# Fitting a minibinder to an NAD(P)-dependent oxidoreductase

The surface covered by this binder ran across a few strands of the target and out onto the helices and loops around them. It mixed glycines and hydrophobic side chains with several charged groups. The target was an NAD(P)-dependent oxidoreductase from the Terrabacteria group, possibly a single domain of the full protein, and the binder was a 74-residue helical miniprotein. Every structure and every verdict on binding here was computed, not measured in an experiment.

Target sequence: MAPGTIGLLHPGEMGAAVGGVLRDRGQRVVWASEGRSAETRKRVEEAGLEDAGSVEELVRRSEVILSVCPPHAALEVAASVAGFEGVFVDANAIAPATAREAEAVIVAGGGVCVDGGIIGPPPRADVTTRLYLSGAEADSIPGLFAESVLDARVLSGEVGTASRSFPAGARPG

Starting binder: MTLAEIIIKFLNENGIDVKEEVESDEDVINLFAFFVNKNDVSDLLKSIDESDLSEEEKEALKQFIKEIEESQYY

Modelled complex:
């Protein structure tokens, strides 16, 4: 069933498509238009996202925030929602040290961070798009995408650890 | 060996057993692509070079990594 409002930060092509999947499932999805281009607004309006105006208002309204942005922006995005006490999903292709830094920011603010990543093109019916997730609260996320064109999966144990830090050369032989 | 089999062999050499996470070759390939996206590519390439894989198998993995780097979305 639909949880409360889902916030989506920096909706590029991938982010807007992910938001659209959630909208198609009946979820309320908000974005923040402050500082964003007309191209971004057109993209997200086509996906059905609701404008919260500012990141501050998005944080206030959201129970889950999804970060789907260019990798170089990932840490700045996490810092922009410091103090968010809900579930922050960092679905960006970032180095493990950067991912740990972003998690530290979220945890320091009272939130829970779920690490993830998206494989494949923006989700649609004739492609495979997969969201892999790990972390303590990761199990709460796949239900948002149930029976949708986005295949969300939680990685556990050793595989989940490897997703955050591949132990090349450090592994005993 | 198929690409999926090469990936599994490589991951097993690194102590990563994915059998409970995958049900198909597509699952294996997607999961490895995720690892590529979440890790330093130079570390992965070094690990591949140091592996017991054949030269042909190493080249297959390196070509796949190149394809993943070229196909990222934002």
């Amino acid at each position: 069933m639909a949880p409360g409002t889902i916030g989506l930060l920096h909706p590029g092509e991938m982010g807007a498509a992910v938001g659209g999947v959630l909208r198609d499932r009946g979820q309320r999805v908000v974005w923040a238009s402050e500082g964003r281009s007309a191209e971004t607004r057109k993209r997200v309006e086509e996906a059905g996202l609701e404008d919260a105006g500012s990141v501050e208002e998005l944080v206030r309204r959201s129970e889950v925030i999804l970060s789907v942005c260019p990798p170089h922006a990932a840490l700045e995005v996490a810092a922009s929602v410091a103090g968010f006490e809900g579930v922050f999903v960092d679905a960006n292709a970032i180095a493990p040290a950067t991912a740990r830094e972003a998690e530290a920011v979220i945890v320091a603010g009272g939130g829970v961070c779920v690490d993830g990543g998206i494989i494949g093109p923006p989700p649609r019916a004739d492609v495979t798009t997969r969201l892999y997730l790990s972390g303590a609260e990761a199990d709460s996320i796949p239900g948002l995408f149930a029976e949708s064109v986005l295949d969300a999966r939680v990685l556990s144990g050793e595989v989940g650890t490897a997703s955050r830090s591949f132990p090349a050369g450090a592994r005993p032989g | 060996m198929t690409l999926a089999e090469i990936i599994i062999k490589f991951l097993n050499e690194n102590g990563i057993d994915v059998k409970e996470e995958v049900e198909s070759d597509e699952d294996v390939i997607n999961l490895f692509a995720f690892f590529v996206n979440k890790n330093d590519v130079s570390d992965l390439l070094k690990s591949i070079d140091e592996s017991d894989l054949s030269e042909e198998e190493k080249e297959a993995l390196k070509q796949f990594i190149k394809e993943i780097e070229e196909s990222q979305y934002y």

In the starting model, the binder's second helix lay across the target's strand residues Gly116, Gly117, Ile119 and Tyr132. Several binder side chains gathered around the target's Phe166, while the binder's two C-terminal tyrosines reached a patch containing the target's Met14, Pro70 and Pro121. A script chose the mutations, and each round was compared with the incumbent, the best design up to that point.

## The third helix and the rim

Round 1 made E50N, and predicted affinity fell sharply. The binder's Glu50 sat in the third helix and had no steady contact with the target, yet with asparagine there the model could not place the binder with confidence. The contacts offered no explanation. Asparagine favors helices less than glutamate does, so an effect on the binder's own fold was one possibility. The starting design stayed.

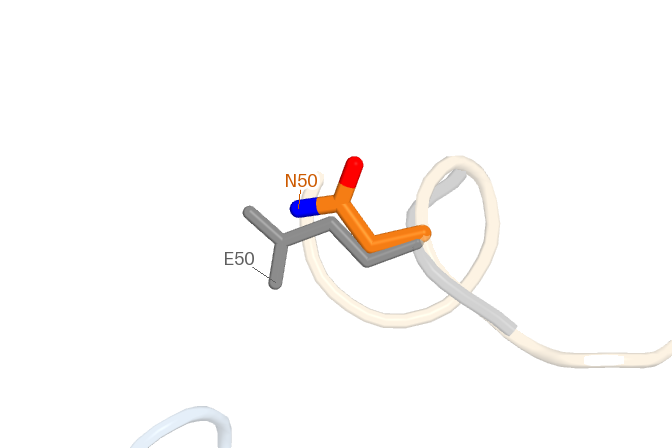
E50N laid onto the earlier design's pose, with the old side chain gray and the new one orange; target residues, blue in these close-ups, were too distant to be drawn here. Throughout, dashed lines are the polar contacts of just the one model drawn; the description keeps to bonds found in a majority of the models.

Round 2 paired E26D with L44Q and left predicted affinity about where it was. In the binder's second helix, Glu26 had hydrogen-bonded to the target's Thr128, and in the third, Leu44 had rested against the target's Phe166. Neither the shorter aspartate nor the polar glutamine kept a steady contact. The binder's Lys38 also traded hydrogen bonds with the backbone of the target's Asn92 and Gly116 for one with Ile94. The two rim contacts seemed dispensable, but with no gain, neither mutation was kept.

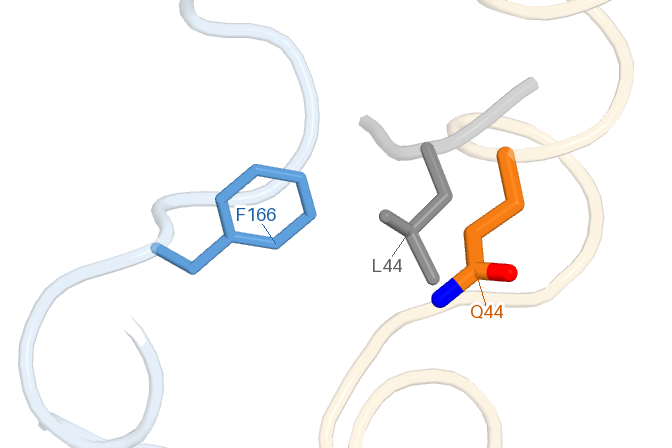
L44Q beside the target's Phe166.

With D17K in round 3, the binder became far less likely to bind, by the model. Its Asp17, in the loop after the first helix, had only grazed the target's Val159, and the lysine variant yielded no reliable pose. So faint a contact could not account for the result. Reversing the charge may have disturbed the loop, but that remained a guess, and aspartate stayed.

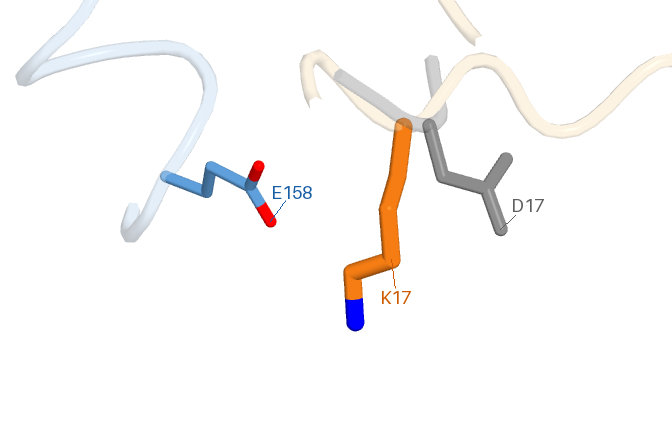
D17K laid onto the earlier design's pose, near the target's Glu158.

## The central strands and the binder's ends

Round 4 tried F34L, and predicted affinity fell. From the middle of the second helix, the binder's Phe34 had touched the target's Gly116, Gly117, Ile119, Tyr132, Leu155 and Ser163. Leucine held on to Gly117, Ile119 and Tyr132 and picked up Ala162, but no longer reached the rest. Glycines leave backbone exposed for a flat ring to lie against, and the smaller, branched leucine probably covered that floor less well. Phenylalanine remained.

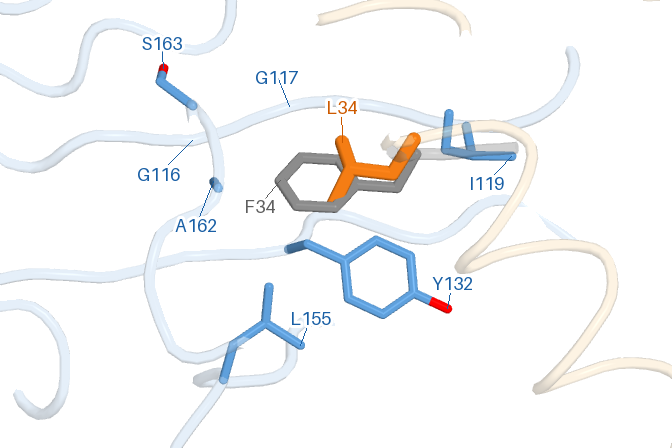
F34L among the target's Gly116, Gly117, Ile119, Tyr132, Leu155, Ala162 and Ser163.

Round 5 changed the binder's C-terminal residue with Y74E, which brought a steep drop in predicted affinity. Tyr74 had lain against the target's Pro70 and Pro71 while its backbone hydrogen-bonded to that of the target's Glu13 and Met14. With glutamate, the model found no convincing arrangement. Any residue could in principle supply those backbone bonds, so the likelier loss was the aromatic ring, a good partner for proline. The mutation was discarded.

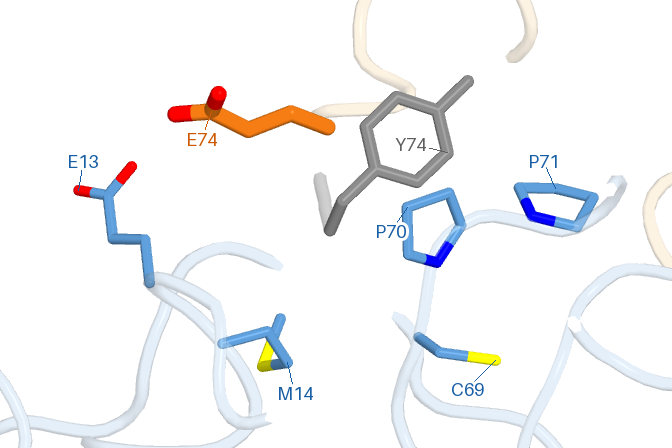
Y74E laid onto the earlier design's pose, with the target's Glu13, Met14, Cys69, Pro70 and Pro71.

F10L and E26Y came together in round 6, and the model judged the variant much less likely to bind. The binder's Phe10, in the first helix, had leaned on the target's Phe166, and Glu26 had made its hydrogen bond to the target's Thr128. No confident complex emerged. That hydrogen bond had been lost without evident cost in round 2, which left the missing ring at 10 or the added bulk at 26 as plausible causes. The pair could not be separated, and both were dropped.

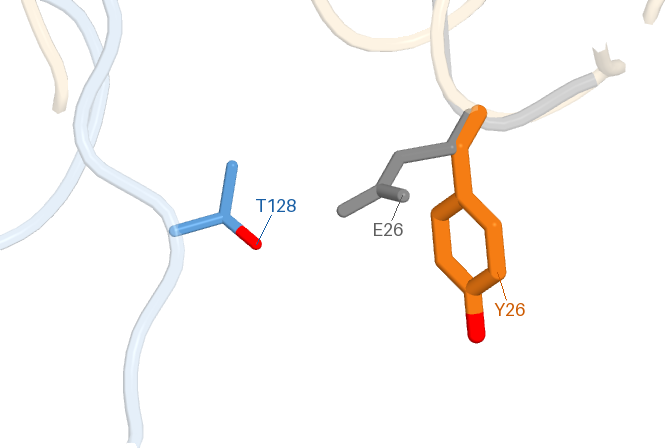
E26Y laid onto the earlier design's pose, next to the target's Thr128.

Round 7 combined D43V with Y74E, and predicted affinity again plunged. The binder's Asp43, in the third helix, had barely brushed the target's Ala168, whereas Tyr74 had supplied the ring against the target's prolines. The model could not settle on a pose. Since Y74E alone had done the same, the round revealed little about valine at 43. The starting design was still the incumbent.

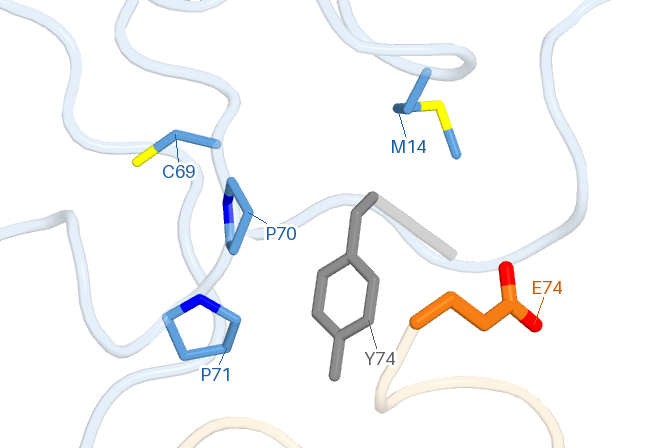
Y74E laid onto the earlier design's pose, beside the target's Met14, Cys69, Pro70 and Pro71.

## Along the second helix

Round 8 introduced N37I, and predicted affinity rose. The binder's Asn37, one helical turn beyond Phe34, had touched only the target's Ala93. Isoleucine kept that contact and extended to the target's Gly117 and Ile119. A polar amide gains little from such a nonpolar patch, so the improvement probably came from covering it with hydrocarbon. This variant became the incumbent.

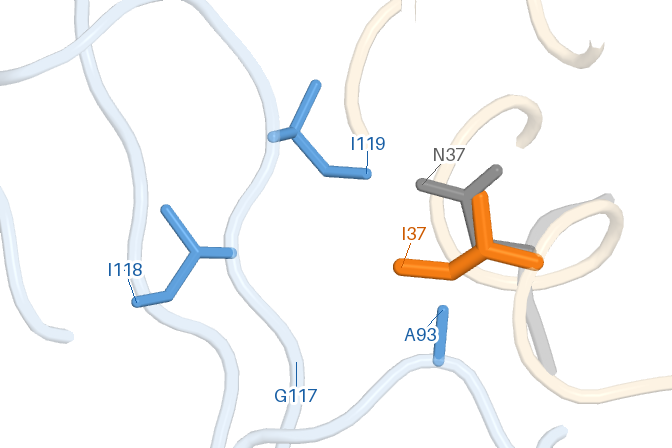
N37I against the target's Ala93, Gly117, Ile118 and Ile119.

N30F, in round 9, made the binder more likely to bind, by the model. In the incumbent, Asn30 of the second helix had contacted just the target's Tyr132. Phenylalanine touched that residue as well as the target's Ile119, Thr128 and Arg130. An aromatic ring can pack against both hydrophobic groups and the flat end of an arginine, which may be why it suited this mixed site. N30F was carried forward alongside N37I.

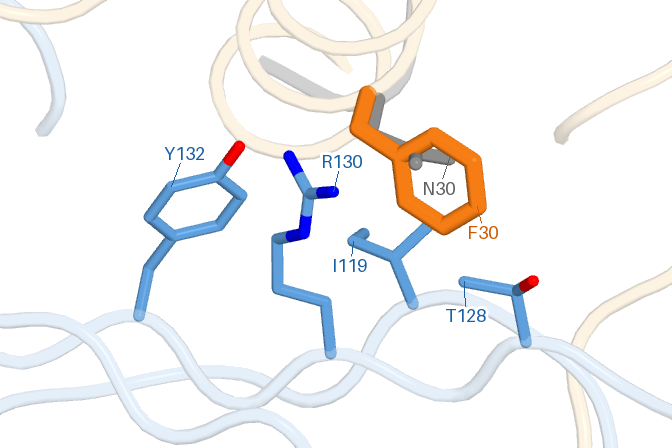
N30F with the target's Ile119, Thr128, Arg130 and Tyr132.

## The second helix and its flanking loops

Round 10 brought N39H and D40K, in the loop after the second helix, and predicted affinity held roughly steady. The binder's Asn39 had hydrogen-bonded to the backbone of the target's Ser163 and Phe166 and rested on Phe166. Histidine preserved all of this and added packing against the target's Pro96, Ser163 and Pro167. Binder position 40 only skimmed the target's Ala95, whether as aspartate or lysine. The extra contacts brought no net benefit, so the incumbent stood.

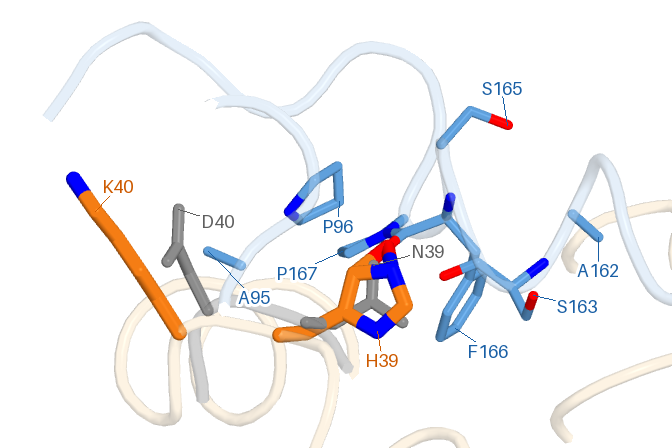
N39H and D40K near the target's Ala95, Pro96, Ala162, Ser163, Ser165, Phe166 and Pro167.

In round 11, E21D and F34Y together raised predicted affinity. The binder's Glu21, in the loop before the second helix, had hydrogen-bonded to the side chain and backbone of the target's Ser156. Aspartate kept those bonds and the contact with the target's Val159, while shifting its other packing from Leu155 to Ser156. Tyr34 touched the same target residues as Phe34 had, with no hydrogen bond evident for its hydroxyl. Nearby, the binder's Leu31 gained contact with the target's Val159 and Lys38 with Gly116, though Leu11 lost touch with Phe166.

A slightly snugger fit was conceivable, but these small shifts did not clearly explain the gain, and neither mutation could be credited alone. Both entered the incumbent.

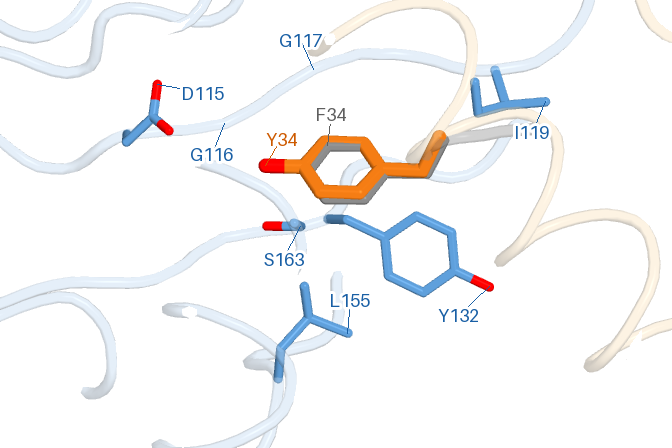
F34Y among the target's Asp115, Gly116, Gly117, Ile119, Tyr132, Leu155 and Ser163.

Round 12 tested K38N, which left the binder less likely to bind, by the model. At the end of the second helix, the binder's Lys38 had formed a salt bridge with the target's Asp115 and hydrogen bonds to the backbone of its Asn92 and Gly116. Asparagine gave these up and bonded to the target's Arg164 instead, and the binder's Ile37 also lost contact with the target's Gly117. An acid flanked by backbone carbonyls suits a long, positively charged side chain, and the short, neutral amide apparently could not substitute. Lysine was retained.

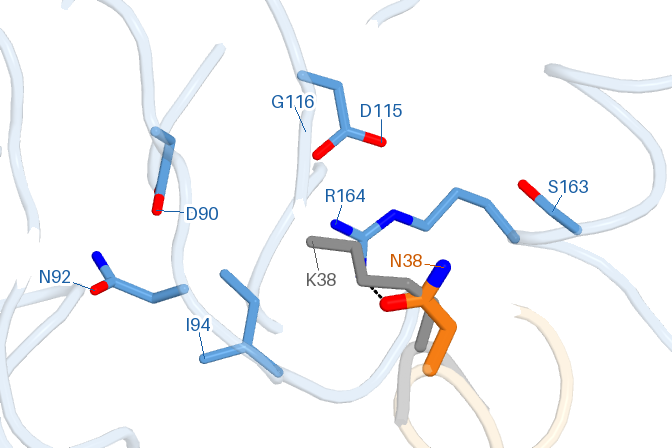
K38N with the target's Asp90, Asn92, Ile94, Asp115, Gly116, Ser163 and Arg164.

N39D followed in round 13 and made no real difference to predicted affinity. Aspartate still touched the target's Phe166 but lost the binder Asn39's hydrogen bonds to the backbone of Ser163 and Phe166, as expected if a hydrogen-bond donor was needed for them. The binder's Leu11 meanwhile regained contact with the target's Phe166. Taken with round 10, this suggested a tolerant position whose hydrogen bonds contributed little. The incumbent kept asparagine.

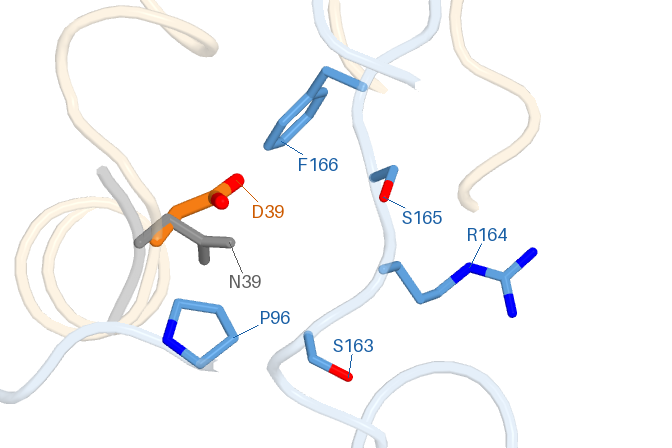
N39D beside the target's Pro96, Ser163, Arg164, Ser165 and Phe166.

## The face over the strands

Round 14 made Y34E, and predicted affinity dropped heavily. The binder's Tyr34 had covered the target's Gly116 and Gly117, between Ile119, Tyr132, Leu155 and Ser163, and the glutamate variant could not be placed confidently. The mutation removed the ring and put a charge into a largely nonpolar site. That fitted the pattern at this position, where aromatic residues did best, leucine worse and an acid far worse. Tyrosine stayed.

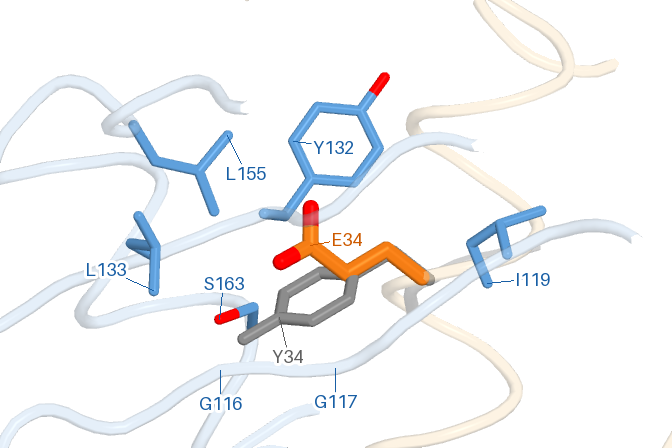
Y34E laid onto the earlier design's pose, among the target's Gly116, Gly117, Ile119, Tyr132, Leu133, Leu155 and Ser163.

Round 15 joined D27W with K38L, and by the model the result was far less likely to bind. The binder's Asp27 had made salt bridges with the target's Arg130 and Arg153 at one end of the second helix, while Lys38 had paired with the target's Asp115 at the other. With hydrophobic residues at both, no trustworthy pose remained. Losing both sets of charge pairs was a reasonable explanation, although the share due to Asp27 was unknown because it was never changed alone. Neither mutation was adopted.

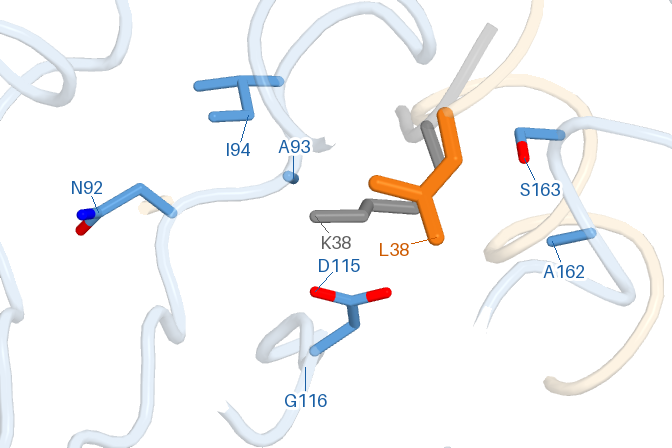
K38L with the target's Asn92, Ala93, Ile94, Asp115, Gly116, Ala162 and Ser163.

D17S and I37L, in round 16, lowered predicted affinity. The binder's Ser17 grazed the target's Val159 just as aspartate had. Leu37 kept isoleucine's contacts with the target's Ala93 and Ile119 but missed Gly117, and the neighboring Lys38 lost its hydrogen bonds to the backbone of the target's Asn92 and Gly116. Isoleucine's branch close to the backbone may have fitted this spot better. However, position 17 had been sensitive in round 3, so the blame could not be assigned to leucine alone. The incumbent was unchanged.

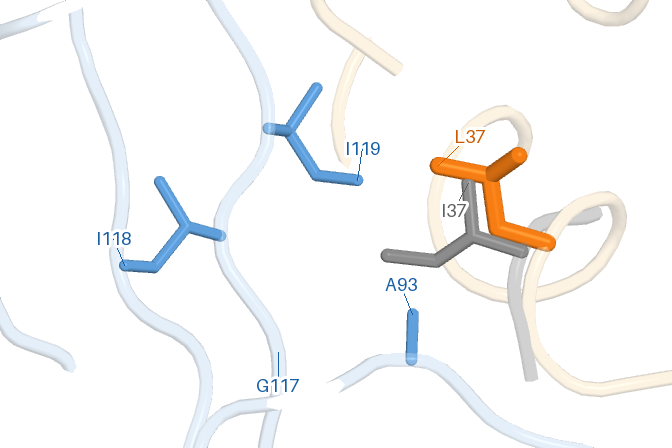
I37L against the target's Ala93, Gly117, Ile118 and Ile119.

## What the target wanted

The best design was the one from round 11, carrying E21D, N30F, F34Y and N37I. It had a confidently modelled interface and was predicted to be far more likely to bind than the starting design.

Final binder: MTLAEIIIKFLNENGIDVKEDVESDEDVIFLFAYFVIKNDVSDLLKSIDESDLSEEEKEALKQFIKEIEESQYY

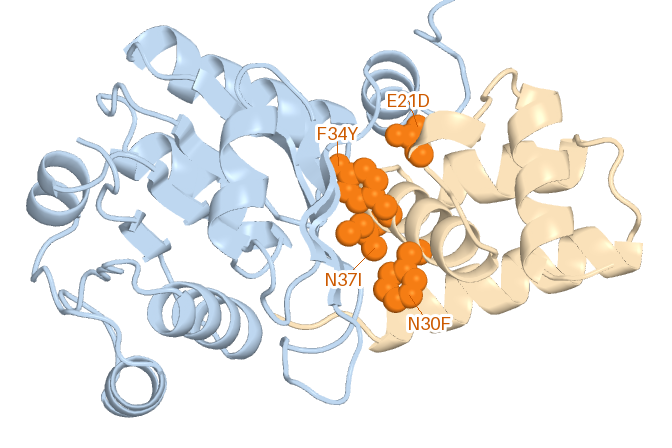
The whole final complex, with the target pale blue, the binder pale orange and the side chains that differ from the start shown as orange spheres.

The predictions favored a hydrophobic stripe along the binder's second helix, centered on the target's Ile119. That meant phenylalanine at 30 against the target's Tyr132 and Arg130, an aromatic ring at 34 over its Gly116 and Gly117, and isoleucine at 37 beside its Ala93. Charges bracketed the stripe: the binder's Lys38 faced the target's Asp115, and, on weaker evidence, its Asp27 suited the target's Arg130 and Arg153.

Farther out, the model favored keeping the binder's Tyr74 on the target's Pro70 and Pro71. Aspartate at binder position 21, by the target's Ser156, was supported only in combination with Tyr34. The binder's Phe10 and Phe35 stayed against the target's Phe166, though neither was tested alone, while binder positions 39, 40 and 44 appeared forgiving in the substitutions tried.

The predictions argued against leucine at 34, an acid at 34 or 74, and replacing the long positive side chain at 38. They also disfavored D17K and E50N, a caution that binder residues with little or no target contact were not necessarily free to change.